The target is an RNase III domain-containing protein from Pyricularia, possibly a single domain of it.

Target sequence: MSQAIEGIQTKIGHTFGNQRLCDEALTAAGVTLRMSATSQVHHLDGNAALALIGDGILQIGVGLRSRGLGESKGEASDRLKNIVSNKNLASIFDTAQLGPHVIGNPSQWGAISAKTKATVVEALLGAVYVDAGIEAAFAVMRHLQIE

Starting nanobody, numbered sequentially along the chain: QVQLQESGGGLVQAGGSLTLSCAVSGLTSSINMTGWFRQAPGKEREFVAAITTDTDLEYYTDSVKGRFTISRDNAKNTVFLQMNSLKPEDTAVYYCAAKHSDKPFGYNLRESMDYWGQGTQVTVSS

A model of the two together, with the target as the first chain:
């Protein structure tokens, strides 16, 4: 097991059964990841597929909390927009100190953009969901303090 | 420490193939990723492909996807880059590089590498 994977698991509060999901989630756009599920080879555009799943997880989690709080449709929509914004997700990324774990191929000077940071948070949630289901993903949301 | 020795470079016509090898020696149990970078004249050294030791995940820059394949032979501590459908744009010095197992991956893969080989020239003529 990679030492990098052990560090990221502590930071997000999830132990992966399939460590390849973790590596996929940490791979930024511009790097193609080749992985084989059983006998087939998949070429992935970084973490984009997992991030799409993670975006759905965020919507479900926020929606469930909003329903539990009795928020109006407008209140729920405003809260969701704030929670899933690149600004907010990048802040969560920074607070959790995820930067050292991201795999990328930046052109020069190496700064991780807010969009890349947000996408990594989404992709990690997607990876946790694929690895261990929705309740594990919600536990990671709570661990990272994503309302 | 870790030493990296590349071999297999040379001159090839466009559309041809080459296999590069990287022999990894020394304290090899400390390595969690080995890969290839390339540098054309007047350009920065750029990432080409890498493979992880524990999970055997393969990473490629987009311009080589589907044409290049990275692999490793654990028994011999050797990493290979099979380069097919070569183009003149692939002309460069190719460097093997390796990353220490105690460090997280870095966003800039080039700057994350701890060990570098001397390089081997690949020239693709049109």

All structures and binding effects described here are predicted by computation, and none is measured in a laboratory.

The first step is L57→V, in the binder's CDR2, where leucine rests against the target's R20, D23, L33 and M35. The variant is predicted to bind far worse than the reference, which is the best design so far and at this point the starting one. No reliable binding geometry emerges. Valine is shorter and branches next to the backbone, so it may fit this patch less well.

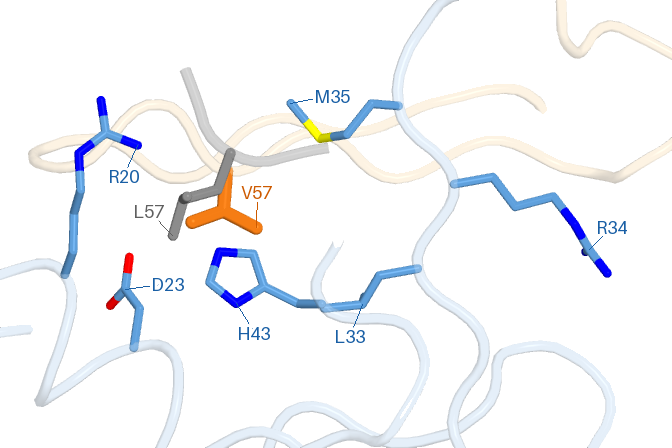
L57→V near target R20, D23, L33 and M35, with the old side chain gray, the new one orange and target residues blue. In every panel, a dashed line is a polar contact in that particular model; the text follows the consensus of the predictions, so the two can differ.

L57→I alters the same contacts with an isomer of leucine. Predicted binding after the change is weaker, and the binder's placement is again uncertain. Since size and hydrophobicity are preserved, the position of the branch probably matters.

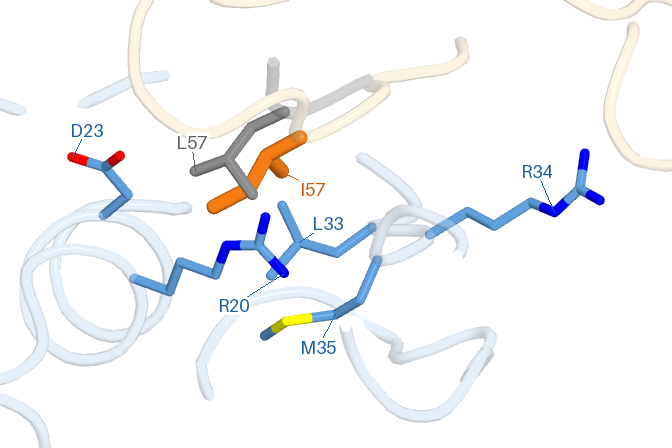
L57→I beside target R20, D23, L33 and M35.

Y107→M moves to CDR3. The tyrosine lies against target V102, G104, P106 and I112, and its backbone hydrogen-bonds to those of V102 and G104. With methionine introduced, the computed verdict is severe impairment. The complex has no dependable model, but a flexible chain is plausibly a poor substitute for a broad, rigid ring.

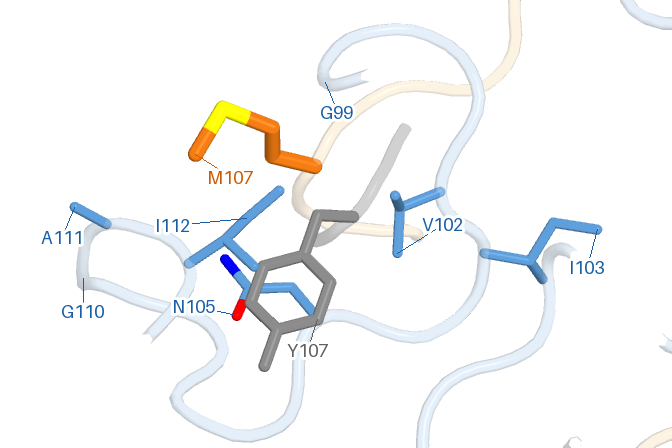
Y107→M near target V102, I103, N105 and I112.

L57→F puts an aromatic ring where leucine meets target R20, D23, L33 and M35. Relative to the reference, it lowers predicted affinity, and the binding mode is unresolved. A larger side chain now joins a smaller one and an isomer in falling short, which suggests selection for leucine's shape.

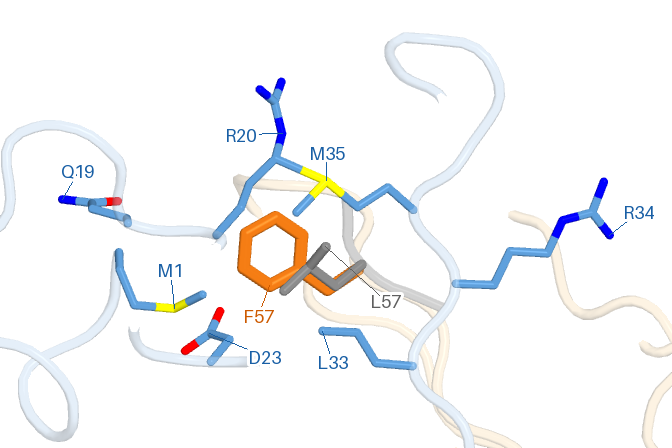
L57→F beside target R20, D23, L33 and M35.

T55→V replaces a hydroxyl with a methyl at a CDR2 residue whose backbone hydrogen-bonds to target R20. The variant is expected to bind much worse. No trustworthy arrangement is found, and the backbone bond alone does not explain the loss, since valine could also make it. The hydroxyl may be needed beside this charged part of the target.

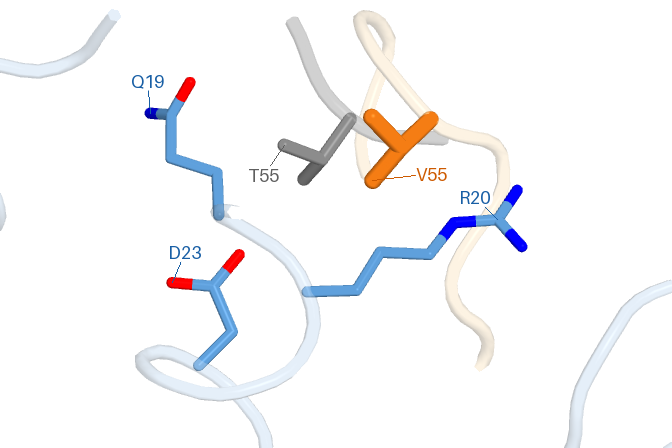
T55→V beside target Q19, R20 and D23.

L109→I changes a CDR3 leucine that leans on target I103 and shares a backbone hydrogen bond with target G104. Modelled binding is stronger, and the variant becomes the reference. Isoleucine keeps the backbone bond but gives up the contact with I103, so the contacts do not account for the gain. Its β-branch may favor the backbone shape needed for pairing with G104.

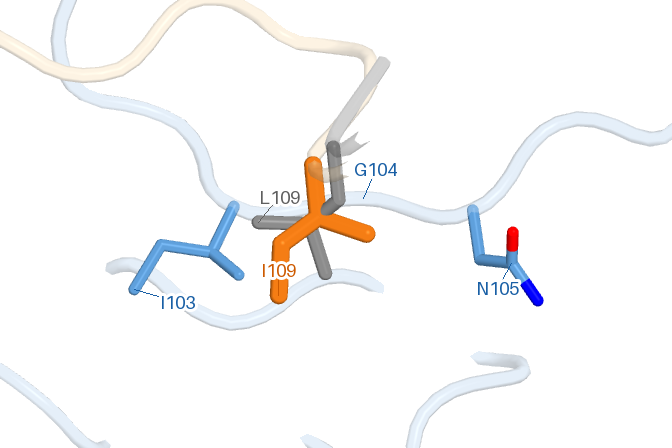
L109→I beside target I103, G104 and N105.

D56→Y changes a CDR2 aspartate whose backbone hydrogen-bonds to target S36. If tyrosine is introduced, the prediction is a large impairment, so the reference stands. The ring finds no lasting partner on the target, and the bond to S36 disappears. A bulky residue may disturb the loop while offering nothing in return.

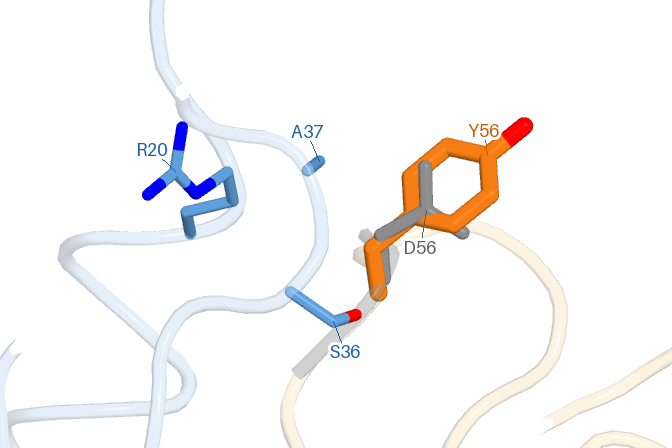
D56→Y near target R20, S36 and A37.

S101→H enlarges a CDR3 serine that only grazes target S2 and Q3. Against the reference, it sharply lowers computed affinity and leaves the docking uncertain. Such faint original contacts do not explain the drop, though the loop may have little room for a ring.

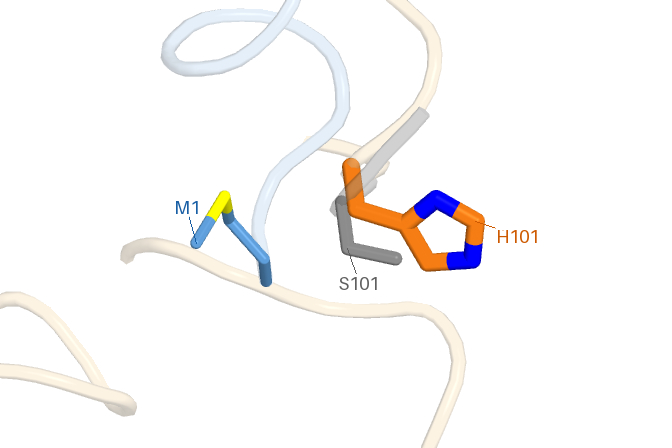
S101→H near target M1.

Y107→L returns to the tyrosine that covers target V102, G104, P106 and I112 and pairs with the backbone of G104. The variant is predicted to bind far worse, with no convincing placement on the target. As with methionine, hydrophobicity without the ring's reach and flat face seems insufficient.

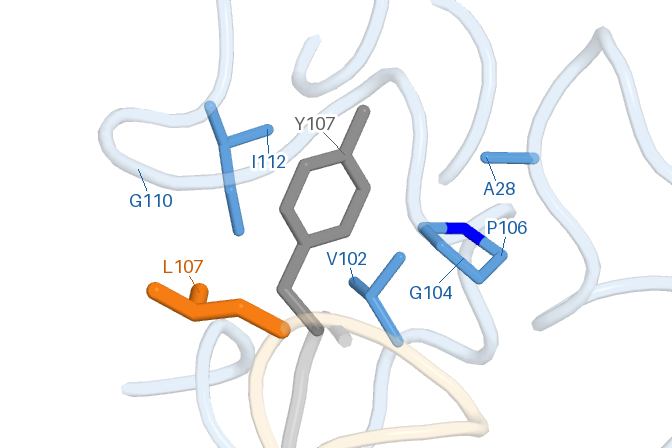
Y107→L among target A28, V102, G104, P106 and I112.

D56→N swaps acid for amide at the residue whose backbone bonds to target S36. Binding after the change is computed to be stronger, and the change is carried forward with I109. Asparagine only brushes target R20, the S36 bond is gone, and binder L57 loses its contact with R20, so no new interaction explains the gain. Removing a negative charge from a loop facing target D23 may help, provided the residue stays small and polar, as tyrosine does not. Both substitutions lose the S36 bond, so that loss cannot be what separates them.

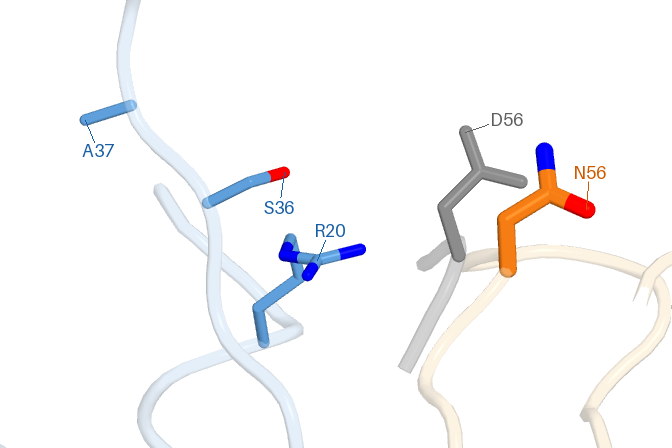
D56→N near target R20, S36 and A37.

T52→K lengthens a CDR2 residue that has no stable contact with the target. With lysine introduced, the predicted verdict is a large improvement, and the reference now holds T52→K + D56→N + L109→I. The lysine lies against target D23 and forms a salt bridge with it. Binder Y107 also gains contact with target T116, while binder D54 comes close to the like-charged D23. The likely reason for the gain is that lysine has both the length and the charge to engage a carboxylate that threonine cannot reach, outweighing any repulsion from D54.

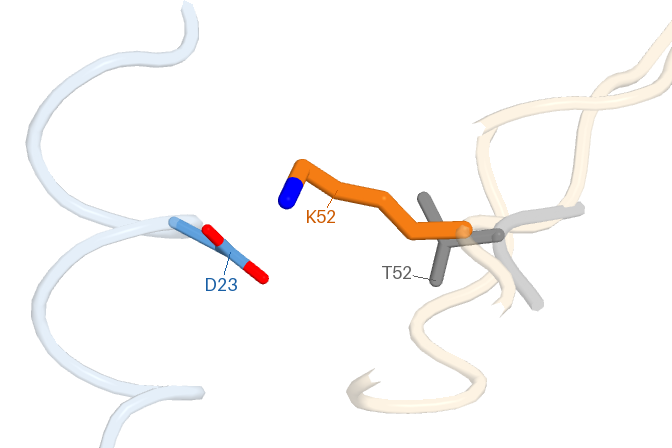
T52→K beside target D23.

T55→I changes a threonine that, in this reference, touches target Q19 and R20, bonds to R20 through its backbone and hydrogen-bonds to D23. The change lowers modelled affinity. Isoleucine keeps the backbone bond and rests on R20 and D23, but loses the Q19 contact and the hydrogen bond to D23. Elsewhere, binder D62 gains contact with target G30 and binder D54 no longer sits close to D23, without rescuing the design. Together with the valine result, this points to a need for the hydroxyl.

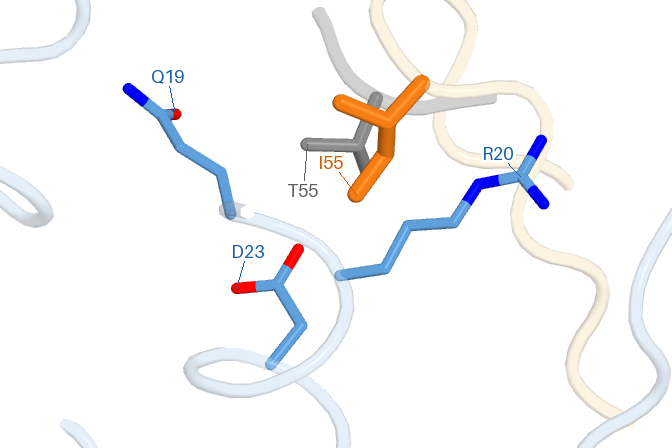
T55→I beside target Q19, R20 and D23.

Y107→I replaces a ring that now spans target A28, V102, G104, P106, I112 and T116, with backbone bonds to V102 and G104. The variant is expected to bind worse. Isoleucine retains only the backbone bond to G104 and the contacts with P106 and I112. The shrunken footprint suggests why all three nonaromatic replacements fall short: they cannot cover the surface that tyrosine does.

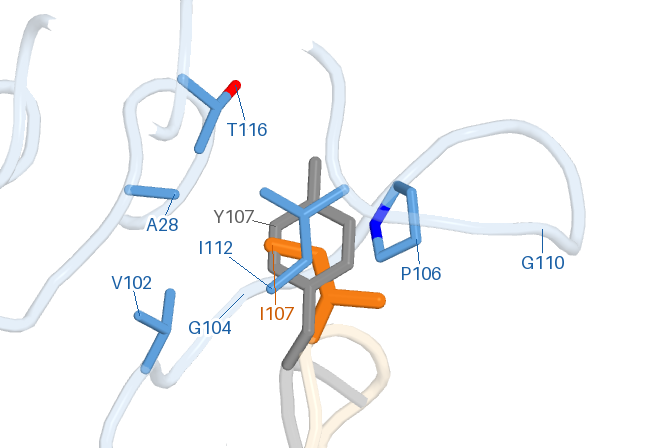
Y107→I among target A28, V102, G104, P106, I112 and T116.

N108→Y enlarges a CDR3 asparagine that sits against target P106. Predicted binding is weaker. The tyrosine keeps P106, adds contacts with target Q108 and W109, and hydrogen-bonds to the target backbone at Q108 and G110. These additions do not explain the loss, and they show that a larger footprint need not be a better one. Accommodating the ring may strain one of the facing loops.

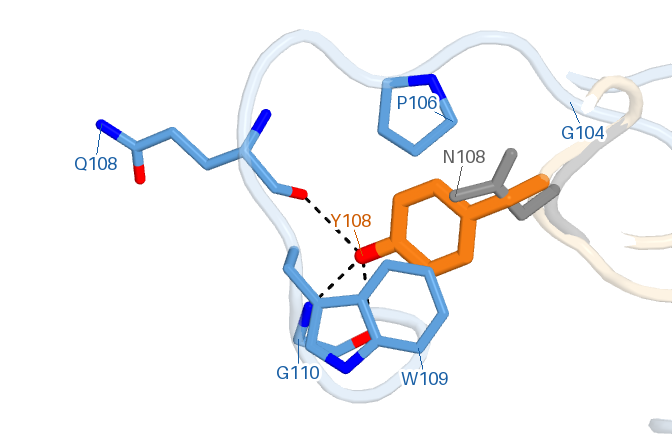
N108→Y beside target P106, Q108, W109 and G110.

Y59→S removes a CDR2 ring that nestles against target T27, V31, L33 and I103. If serine is introduced, the computed result is a large impairment. It makes only glancing contact with target V31, T32 and L33. In CDR3, binder P104 gains target I5 and binder R110 gains target W109, while binder N108 loses target P106. Serine probably leaves a largely nonpolar patch uncovered, and the shifted contacts do not compensate.

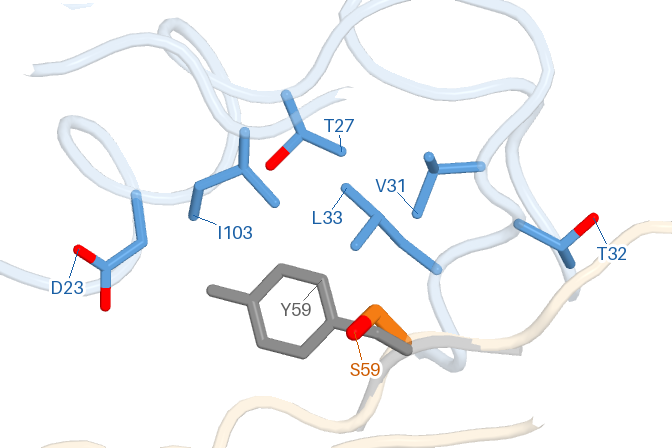
Y59→S among target T27, V31, T32, L33 and I103.

Y59→G removes altogether the side chain lying against target T27, V31, L33 and I103. Compared with the reference, it lowers predicted affinity. Glycine likewise only skims V31, T32 and L33. Binder N56 gains a backbone bond to target R20, binder I109 touches target G104, and binder D62 is no longer near the like-charged target D45. These shifts may soften the loss relative to serine, but both results suggest that the ring's coverage is what matters.

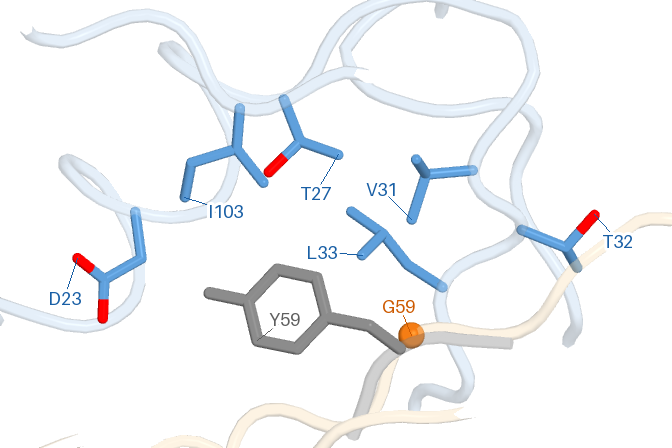
Y59→G among target T27, V31, T32, L33 and I103.

L57→V is tried again on the current reference, where leucine touches target D23 and L33. The variant is predicted to bind worse. This time the complex is well enough defined to show valine meeting target R20, D23, L33 and M35. Binder T55 shifts its packing from R20 to D23, and binder D62 is no longer close to target D45. Valine touches more residues than leucine, so the contacts do not explain the loss. A preference for leucine's shape remains the simplest inference across both backgrounds.

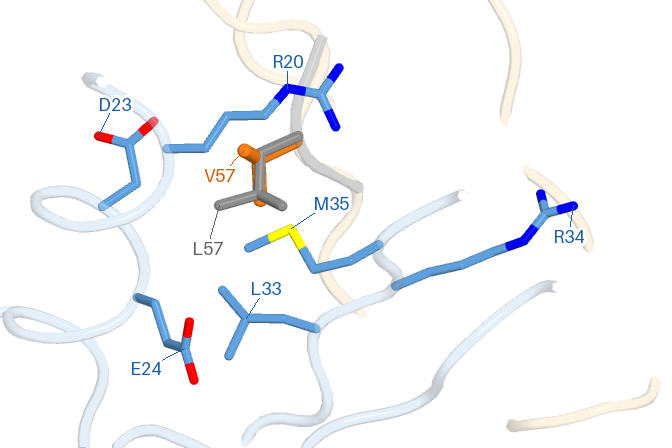
L57→V beside target R20, D23, L33 and M35.

K52→W replaces the lysine that lies against target D23 and forms a salt bridge with it. Binding after the change is modelled as far weaker, and no reliable complex emerges. Tryptophan cannot supply the charge and may crowd the site. Since uncharged threonine also fares much worse than lysine, the ion pair is the likely source of the advantage.

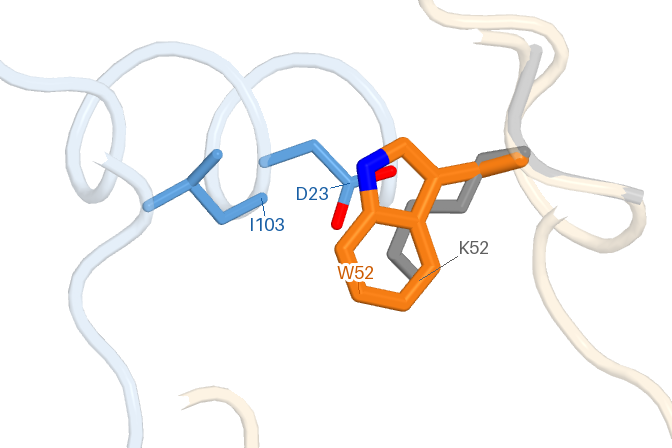
K52→W laid onto the earlier design's pose, near target D23 and I103.

The best design overall carries T52→K + D56→N + L109→I. It is predicted to bind far better than the starting nanobody, with a confidently modelled interface.

Final sequence: QVQLQESGGGLVQAGGSLTLSCAVSGLTSSINMTGWFRQAPGKEREFVAAIKTDTNLEYYTDSVKGRFTISRDNAKNTVFLQMNSLKPEDTAVYYCAAKHSDKPFGYNIRESMDYWGQGTQVTVSS

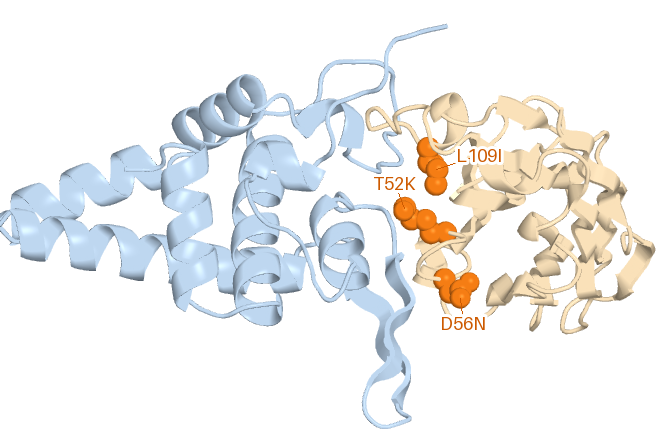
The whole final complex, with the target pale blue, the binder pale orange and the side chains that differ from the start as orange spheres.

The predictions favor a binder that combines backbone pairing with a few well-matched side chains. Binder E58 and Y60 pair with the target strand at R34 and T32, and E58 adds a salt bridge to R34. In CDR3, F105, G106, Y107 and I109 pair with the target backbone at P100, V102 and G104. Framework F47, D62 and K65 add contacts, though their importance is untested.

Around target D23, the favored side chains are a long, positive lysine at binder position 52, a hydroxyl-bearing threonine at 55 and a small, neutral amide at 56. Leucine is preferred at 57, against target D23 and L33, and isoleucine over leucine at 109. Two tyrosines appear to anchor the interface, Y59 on target T27, V31, L33 and I103, and Y107 on the surface around target V102, P106 and I112. The predictions argue against shrinking Y59, trading Y107 for a nonaromatic chain, making position 55 purely hydrophobic or reshaping L57. They also disfavor bulky rings at binder positions 52, 56, 101 and 108, even where a ring adds contacts.